# Designing a minibinder against an Ig-like domain

How does a protein grip a surface that offers few large side chains to hold? The target, an Ig-like domain-containing protein, poses this problem at a site of strands and loops rich in glycine, alanine and serine. A binder must displace water there and compensate for each polar group it buries.

The target sequence is: MVWVEEHTGDGGVASGGAWDKLPTILTVACEGGGDVQVTMQSQGTEVAAFSVGCPAGTAGTGSVAMEAGIVRPGSFTITVDASSQNVRWSLTVTQPE

The starting design, a 68-residue minibinder, is: RHFYEYKYIEKKPVTDSKGNEIYAEFIDYYDEDDPKKDFAFIINKDDFKKGEEYSFIFDGEIYKFKIN

This is the structural model for those sequences.
């Protein structure tokens, strides 16, 4: 499981803990006016891509669910491309049983 | 609850393909109910180059990653 607390603007996350026997859920929340484009790579393969709207006065939320086997064992990366330096975002990656 | 205790261990260097170090937040996730070690590290936009491969050592293993 990965939990990234608030960051502002563009960012990247890497982790080495994925299991291929479980589904994977990537959830992003953001605020501050604008949007974020989120992509996730597993062993060089893009396994998720989506955007989240980031309202100025409240948090927007988006998530994707990937079936077991889509995320390969070991490391993965997530890129967050924010539309503005003022966009604040957080994310989680979970593999529920 | 599925949320567990996690700890910032420190800012740690990760190394690019040319041997240059940048510093990232290294977060070790610890769960007394699930003793599996999970970790993440975060690279801010000022510290990373898209497409560059980075490496680090964690718990005696070498990890490599690339942010696109």

All structures and binding effects described here are computed predictions, and none is measured. Each mutant is made from and compared with the parent, meaning the best design so far. Substitutions are always in the binder.

## 1. Isoleucine 43 to asparagine

Is predicted binding worse or better with isoleucine 43 to asparagine? Worse.

This substitution puts a polar amide in place of a hydrocarbon side chain on the binder's third strand. Neither the starting design nor the mutant can be placed reliably on the target, so contacts cannot explain the decline. The starting design remains the parent.

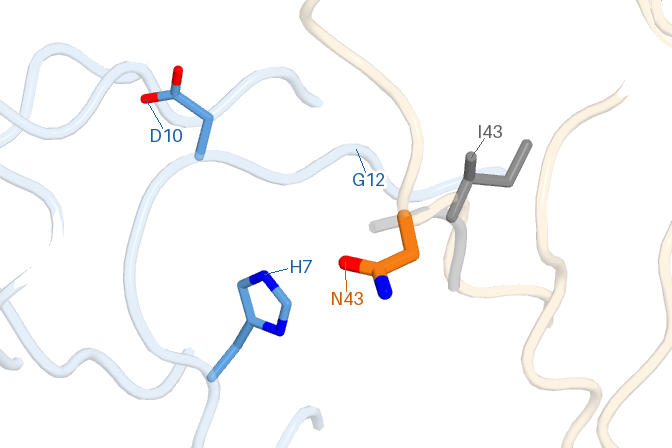
Isoleucine 43 to asparagine, with the old side chain in gray, the new one in orange, and target His7, Asp10 and Gly12 in blue. These views use one predicted model apiece and draw its polar contacts as dashes; a bond that most other predictions lack is treated as absent in the text.

## 2. Alanine 40 to valine

In which direction does alanine 40 to valine push predicted binding? Nowhere; it stays about level.

Valine adds bulk to the third strand and generally suits strand geometry, but the binder's placement is as uncertain as before. The substitution is not kept.

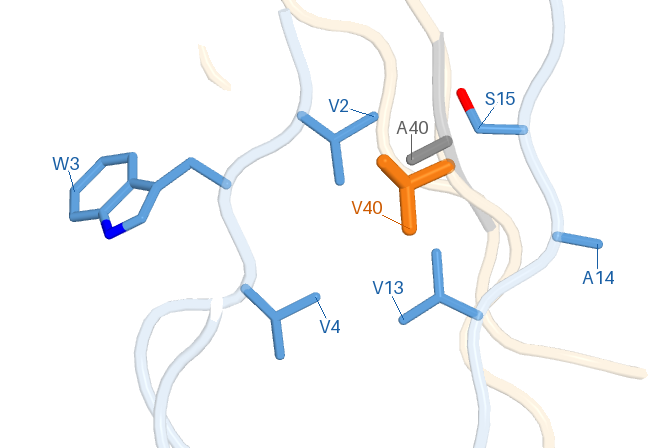
Alanine 40 to valine, with target Val2, Trp3, Ala14 and Ser15.

## 3. Lysine 36 to arginine

Is lysine 36 to arginine expected to make this a better binder? Yes, it is.

The binder now has a well-defined position on the target. Its loop residue Arg36 lies against target Trp19, hydrogen-bonds to the backbone of target Gln95 and forms a salt bridge with target Glu97. Lysine is also positive, so the gain probably comes from arginine's flat guanidinium group, which can rest on an aromatic ring while donating hydrogen bonds. This mutant becomes the parent.

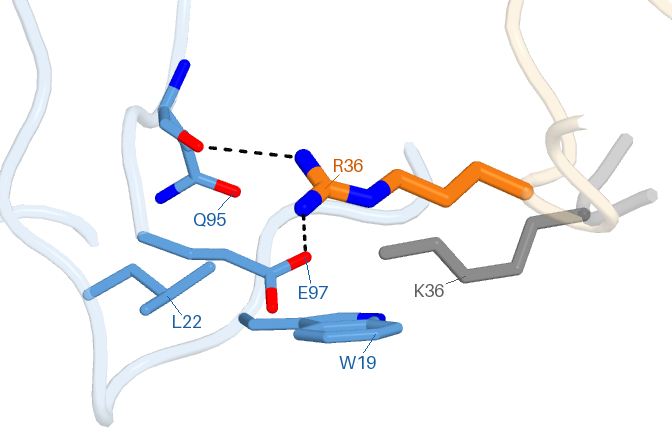
Lysine 36 to arginine, with target Trp19, Leu22, Gln95 and Glu97.

## 4. Phenylalanine 65 to tyrosine

What is the computed binding outcome of phenylalanine 65 to tyrosine? A large reduction.

In the parent, Phe65 on the fifth strand rests against target Ala14 and Thr77. With only a hydroxyl added, the binder no longer docks convincingly. The ring may occupy a snug spot that has neither room nor a hydrogen-bond partner for that group. Phe65 stays.

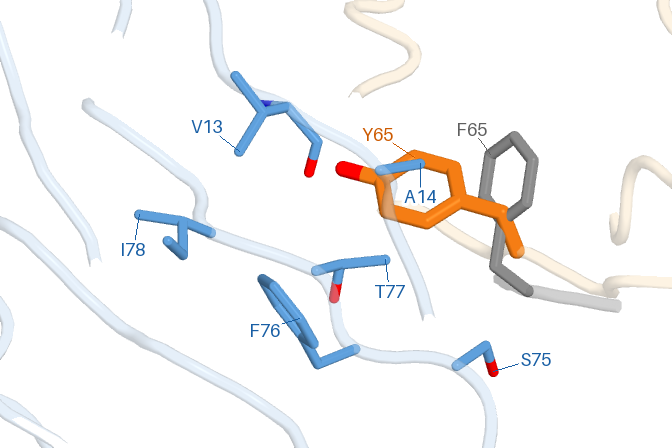
Phenylalanine 65 to tyrosine, with the mutant laid onto the parent's pose beside target Ala14, Ser75 and Thr77.

## 5. Phenylalanine 39 to aspartate

Is modelled binding worse or better with phenylalanine 39 to aspartate? Worse.

The parent's Phe39, on the third strand, makes a backbone hydrogen bond to target Ser15 and covers target Ser15 and Gly16. The mutant has no dependable placement. Glycine leaves the backbone exposed for a broad ring to lie on, and a short, charged aspartate is probably a poor replacement. The parent is unchanged.

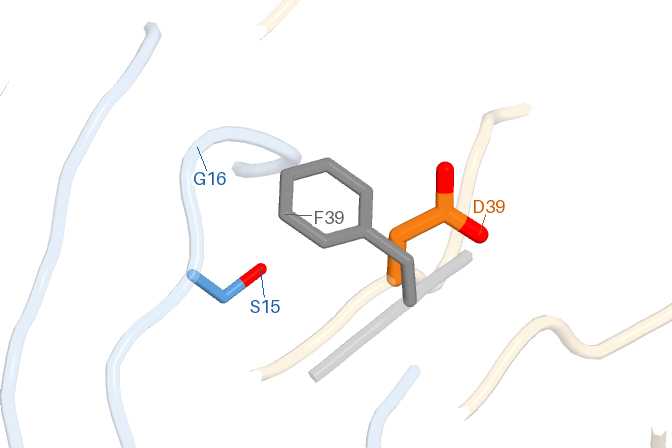
Phenylalanine 39 to aspartate, with target Ser15 and Gly16.

## 6. Phenylalanine 39 to aspartate and alanine 40 to arginine

In which direction do phenylalanine 39 to aspartate and alanine 40 to arginine together push predicted binding? Downward.

Binder Asp39 only grazes target Ala14 and Ser15. Binder Arg40 reaches further than the lightly touching alanine, meeting target Met1, Val2 and Ser15 and hydrogen-bonding to the Met1 backbone. The binder shifts, and its Tyr63 gains contact with target Ser15.

However, binder Tyr29 loses its contact with target Val2 and its hydrogen bond to target Trp3, while binder Asp38 loses its hydrogen bond to target Met1. The new contacts apparently fail to repay these losses and the missing ring. Neither substitution is kept.

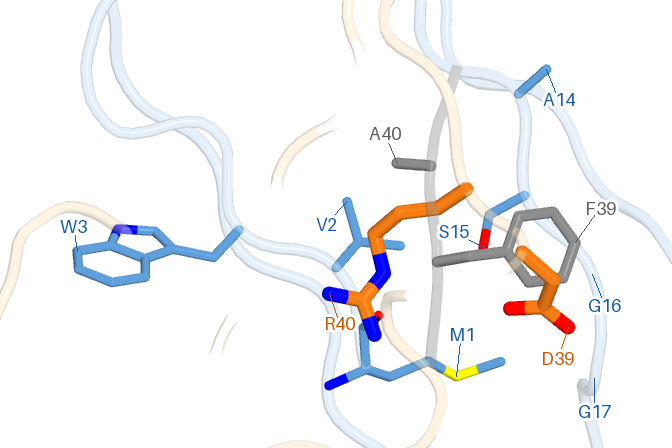
Phenylalanine 39 to aspartate and alanine 40 to arginine, with target Met1, Val2, Ala14, Ser15 and Gly16.

## 7. Aspartate 38 to glutamate

Does aspartate 38 to glutamate make this a better binder in the predictions? No, a worse one.

The binder's loop residue Asp38 touches target Met1 and hydrogen-bonds to its backbone. Glutamate keeps the touch but loses the bond, and the binder moves, with its Arg36 gaining a hydrogen bond to target Gln95. Since the charge is the same, side-chain length is the likely issue. Asp38 stays.

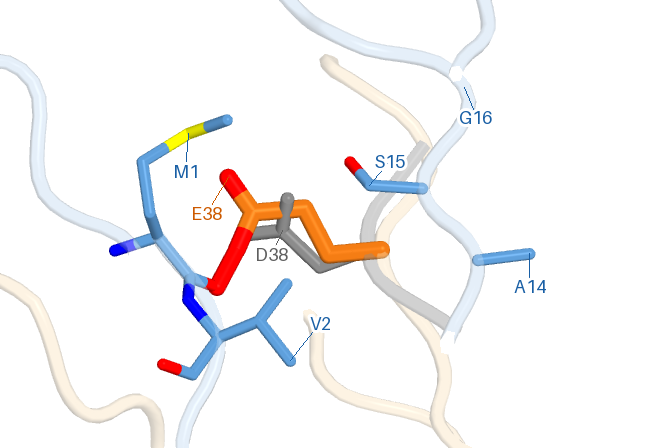
Aspartate 38 to glutamate, with the parent laid onto the mutant's pose beside target Met1, Val2 and Ser15.

## 8. Tyrosine 29 to leucine

What is the predicted binding outcome of tyrosine 29 to leucine? A reduction.

Tyr29, in a binder loop, nestles against target Val2 and Trp3 and hydrogen-bonds to the Trp3 backbone. With leucine, no clear binding arrangement emerges. Leucine is hydrophobic but lacks both ring and hydroxyl, which suggests that greasiness alone is insufficient here. Tyr29 stays.

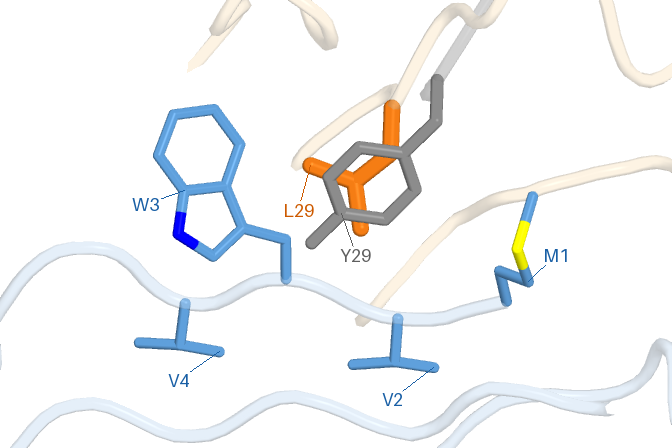
Tyrosine 29 to leucine, with target Met1, Val2, Trp3 and Val4.

## 9. Tyrosine 29 to proline and arginine 36 to serine

Is computed binding worse or better with tyrosine 29 to proline plus arginine 36 to serine? Worse.

The parent uses these loop positions to hold target Val2 and Trp3 at one spot and target Trp19, Gln95 and Glu97 at another. Proline and serine are probably too small to do either job, and the mutant's placement is uncertain. Their separate shares of the loss are unknown, and both are dropped.

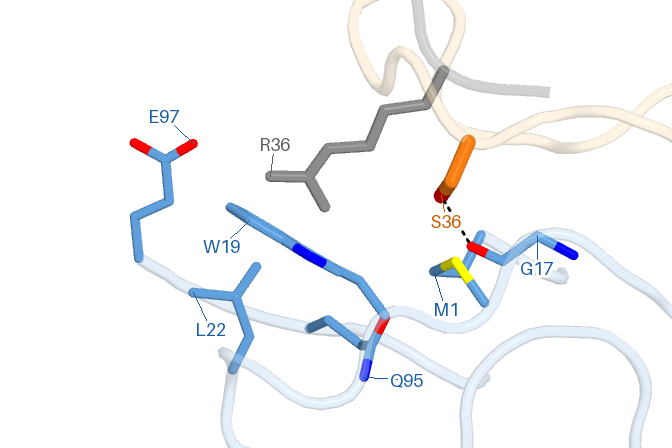
Arginine 36 to serine, with target Trp19, Leu22, Gln95 and Glu97.

## 10. Glutamate 5 to serine and phenylalanine 41 to tyrosine

In which direction do glutamate 5 to serine and phenylalanine 41 to tyrosine push modelled binding? Upward.

Binder position 5, in a loop, has no lasting target contact before or after. Position 41, on the third strand, keeps its main-chain hydrogen bond with the backbone of target Ala14. Elsewhere, binder Phe56 on the fourth strand gains contact with target Ser15. A subtle improvement in fit is possible, but neither substitution can be credited alone. Both pass into the new parent.

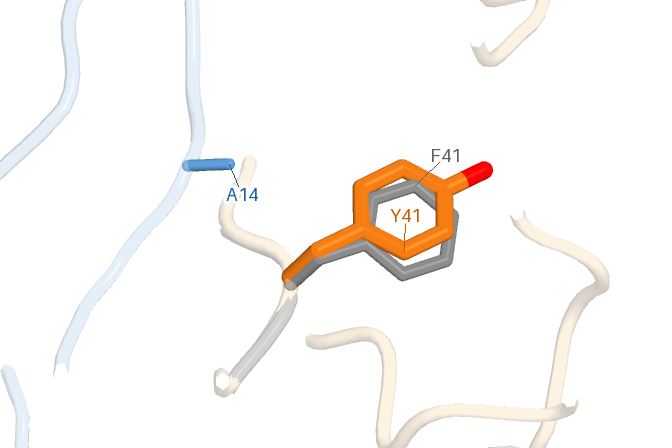
Phenylalanine 41 to tyrosine, with target Ala14.

## 11. Lysine 7 to proline

Is lysine 7 to proline expected to make this a better binder? No, it is much the same.

The binder's loop residue Lys7 only brushes target Glu5, and proline makes no consistent contact, so there seems little to lose. Binder Pro35 gains contact with target Trp19, without a net benefit. The parent keeps Lys7.

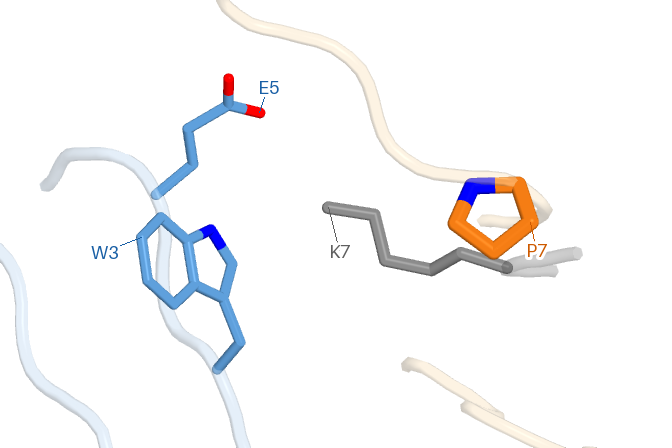
Lysine 7 to proline, with target Trp3 and Glu5.

## 12. Alanine 24 to serine

What is the computed binding outcome of alanine 24 to serine? No meaningful shift.

Neither residue engages the target from this position on the binder's second strand, and the added hydroxyl appears to be tolerated. It is not carried forward.

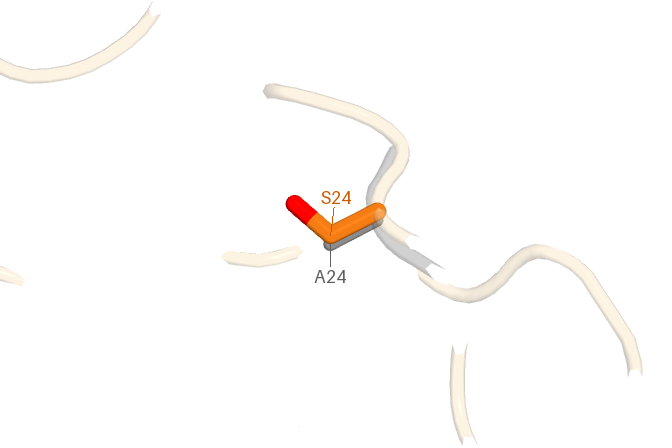
Alanine 24 to serine, with no target residue close enough to be drawn.

## 13. Glutamate 25 to arginine

Is predicted binding worse or better with glutamate 25 to arginine? Far worse.

Binder Glu25, also on the second strand, has no persistent contact with the target, yet the mutant loses its defined placement. Interface contacts do not explain this. Reversing the charge might disturb the binder's own fold or its overall electrostatics. Glu25 stays.

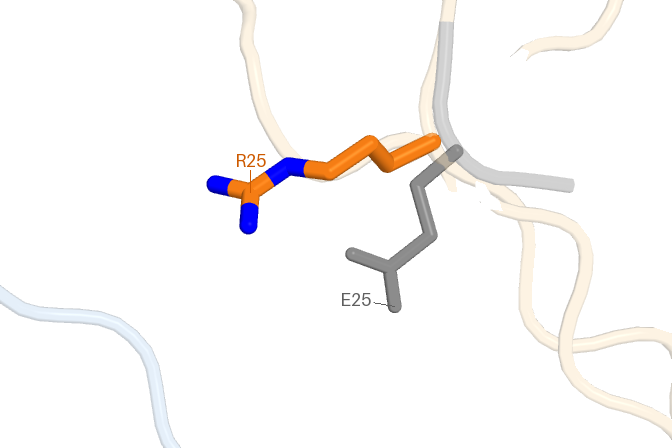
Glutamate 25 to arginine, with the mutant laid onto the parent's pose and no target residue near enough to show.

## 14. Isoleucine 43 to aspartate

In which direction does isoleucine 43 to aspartate push computed binding? Steeply downward.

In this parent, Ile43 pairs its backbone with that of target Gly12 and lies along target Gly12, Val13 and Ala14. The mutant cannot be docked with any certainty. Burying a carboxylate against these small, nonpolar residues is probably costly, and aspartate also suits strands poorly. The earlier decline with neutral asparagine fits a preference for a hydrophobic, strand-forming residue. Ile43 stays.

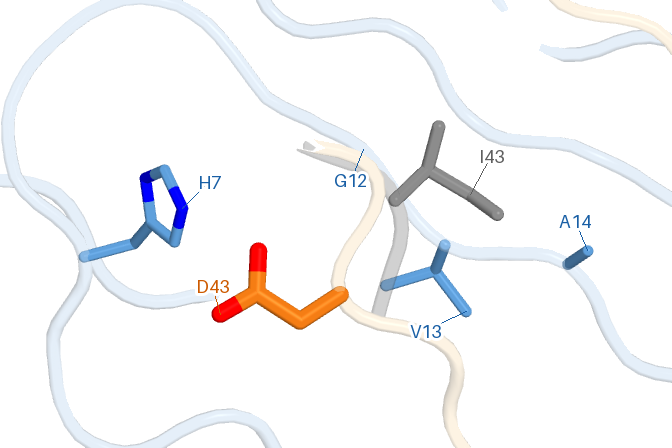
Isoleucine 43 to aspartate, with the mutant laid onto the parent's pose beside target His7, Gly12, Val13 and Ala14.

## 15. Tyrosine 29 to phenylalanine and tyrosine 41 to tryptophan

Do tyrosine 29 to phenylalanine and tyrosine 41 to tryptophan make a better binder in the predictions? No, a far worse one.

Binder Phe29 still touches target Val2 and Trp3 but, lacking the hydroxyl, loses the hydrogen bond to the Trp3 backbone. Binder Trp41 keeps the backbone pairing with target Ala14 and now presses against that residue too, while binder Ile42 gains contact with target His7. Meanwhile, binder Ile43, Phe56 and Tyr63 lose contact with target Val13, Ser15 and Gly74, respectively.

The missing hydrogen bond, crowding by the larger tryptophan, or both could be responsible. Neither substitution is kept.

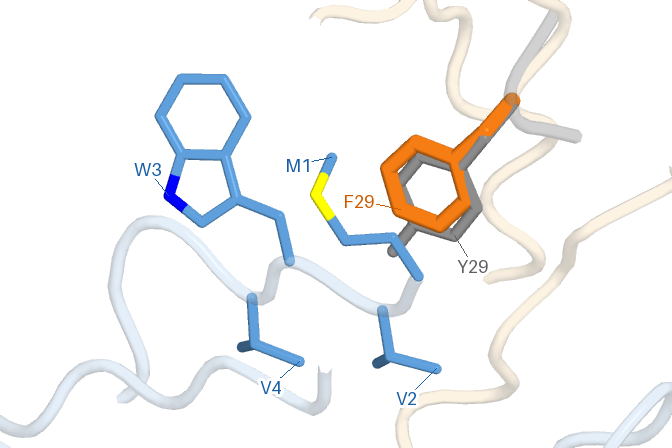
Tyrosine 29 to phenylalanine, with target Met1, Val2, Trp3 and Val4.

## 16. Valine 14 to isoleucine

What is the modelled binding outcome of valine 14 to isoleucine? An improvement.

Neither side chain makes sustained contact with the target from this position on the binder's first strand. Elsewhere, binder Tyr41 and Phe56 both settle against target Ala14, while binder Lys45 loses contact with target Asp10. The extra carbon may adjust packing within the binder and so reposition its rings. This mutant becomes the parent.

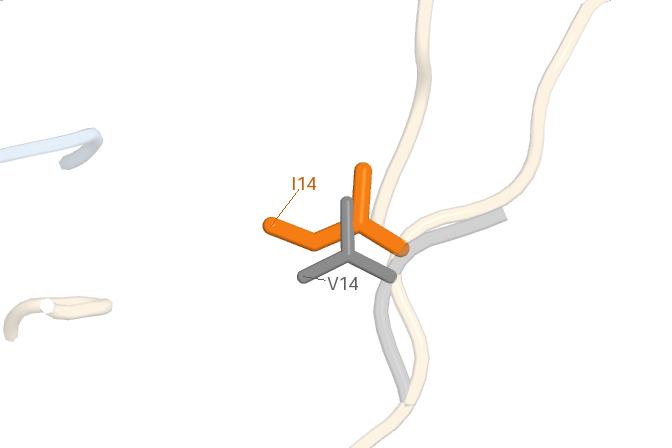
Valine 14 to isoleucine, with no target residue close enough to be drawn.

## 17. Aspartate 34 to serine

Is predicted binding worse or better with aspartate 34 to serine? Better.

This binder loop position has no stable target contact in either form, but its neighbors gain some: binder Pro35 meets target Trp19, and binder Arg36 rests against target Gln95. Removing the charge may let the loop settle more closely. The Pro35 contact also appears in mutant 11 without a gain, so it may not suffice alone. Ser34 is kept.

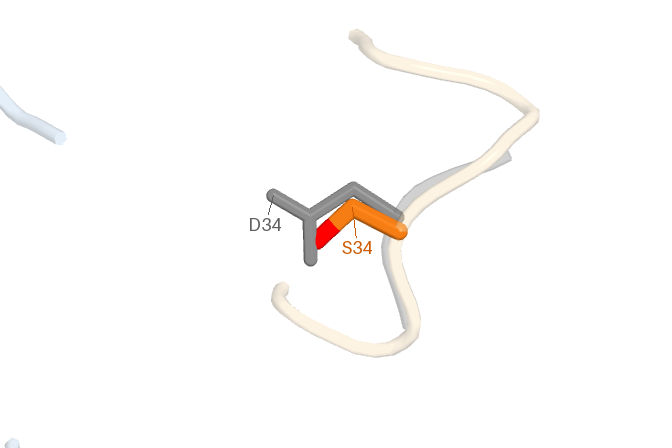
Aspartate 34 to serine, with no target residue near enough to show.

## The resulting design

Mutant 17 is the best design overall, with far better predicted binding than the start and a confidently modelled interface. It carries glutamate 5 to serine, valine 14 to isoleucine, aspartate 34 to serine, lysine 36 to arginine and phenylalanine 41 to tyrosine.

Its sequence is: RHFYSYKYIEKKPITDSKGNEIYAEFIDYYDEDSPRKDFAYIINKDDFKKGEEYSFIFDGEIYKFKIN

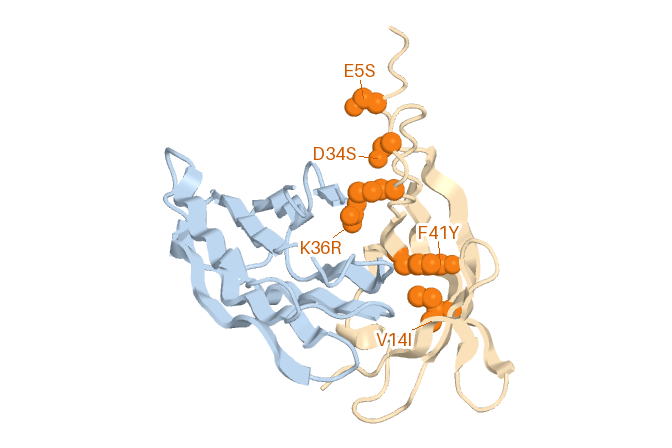
The whole final complex, with the target in pale blue, the binder in pale orange and the side chains that differ from the start as orange spheres.

## What this target wants from a binder

The predictions favor a binder strand whose backbone hydrogen-bonds to target Gly12, Ala14 and Ser15, with large side chains covering the target's small ones. On the binder, that means a hydrophobic isoleucine at 43 and aromatic rings at 39 and 41. Binder Phe56, Tyr63 and Phe65 extend the cover, with plain phenylalanine strongly preferred to tyrosine at 65.

In the binder's loops, the predictions favor precise polar chemistry: tyrosine at 29 for target Val2 and Trp3, arginine at 36 for target Trp19 and Gln95, and the short aspartate at 38 for the backbone of target Met1. The final model also has salt bridges from binder Lys7 to target Glu5 and from binder Lys45 to target Asp81, though their worth is not established. Away from direct contact, binder Ile14 and Ser34 appear to help indirectly.

The predictions argue against aspartate at binder positions 39 and 43, asparagine at 43, leucine at 29, glutamate at 38, arginine at 25, and the combination of Phe29 with Trp41. At this site, even one added hydroxyl or methylene can weaken computed binding.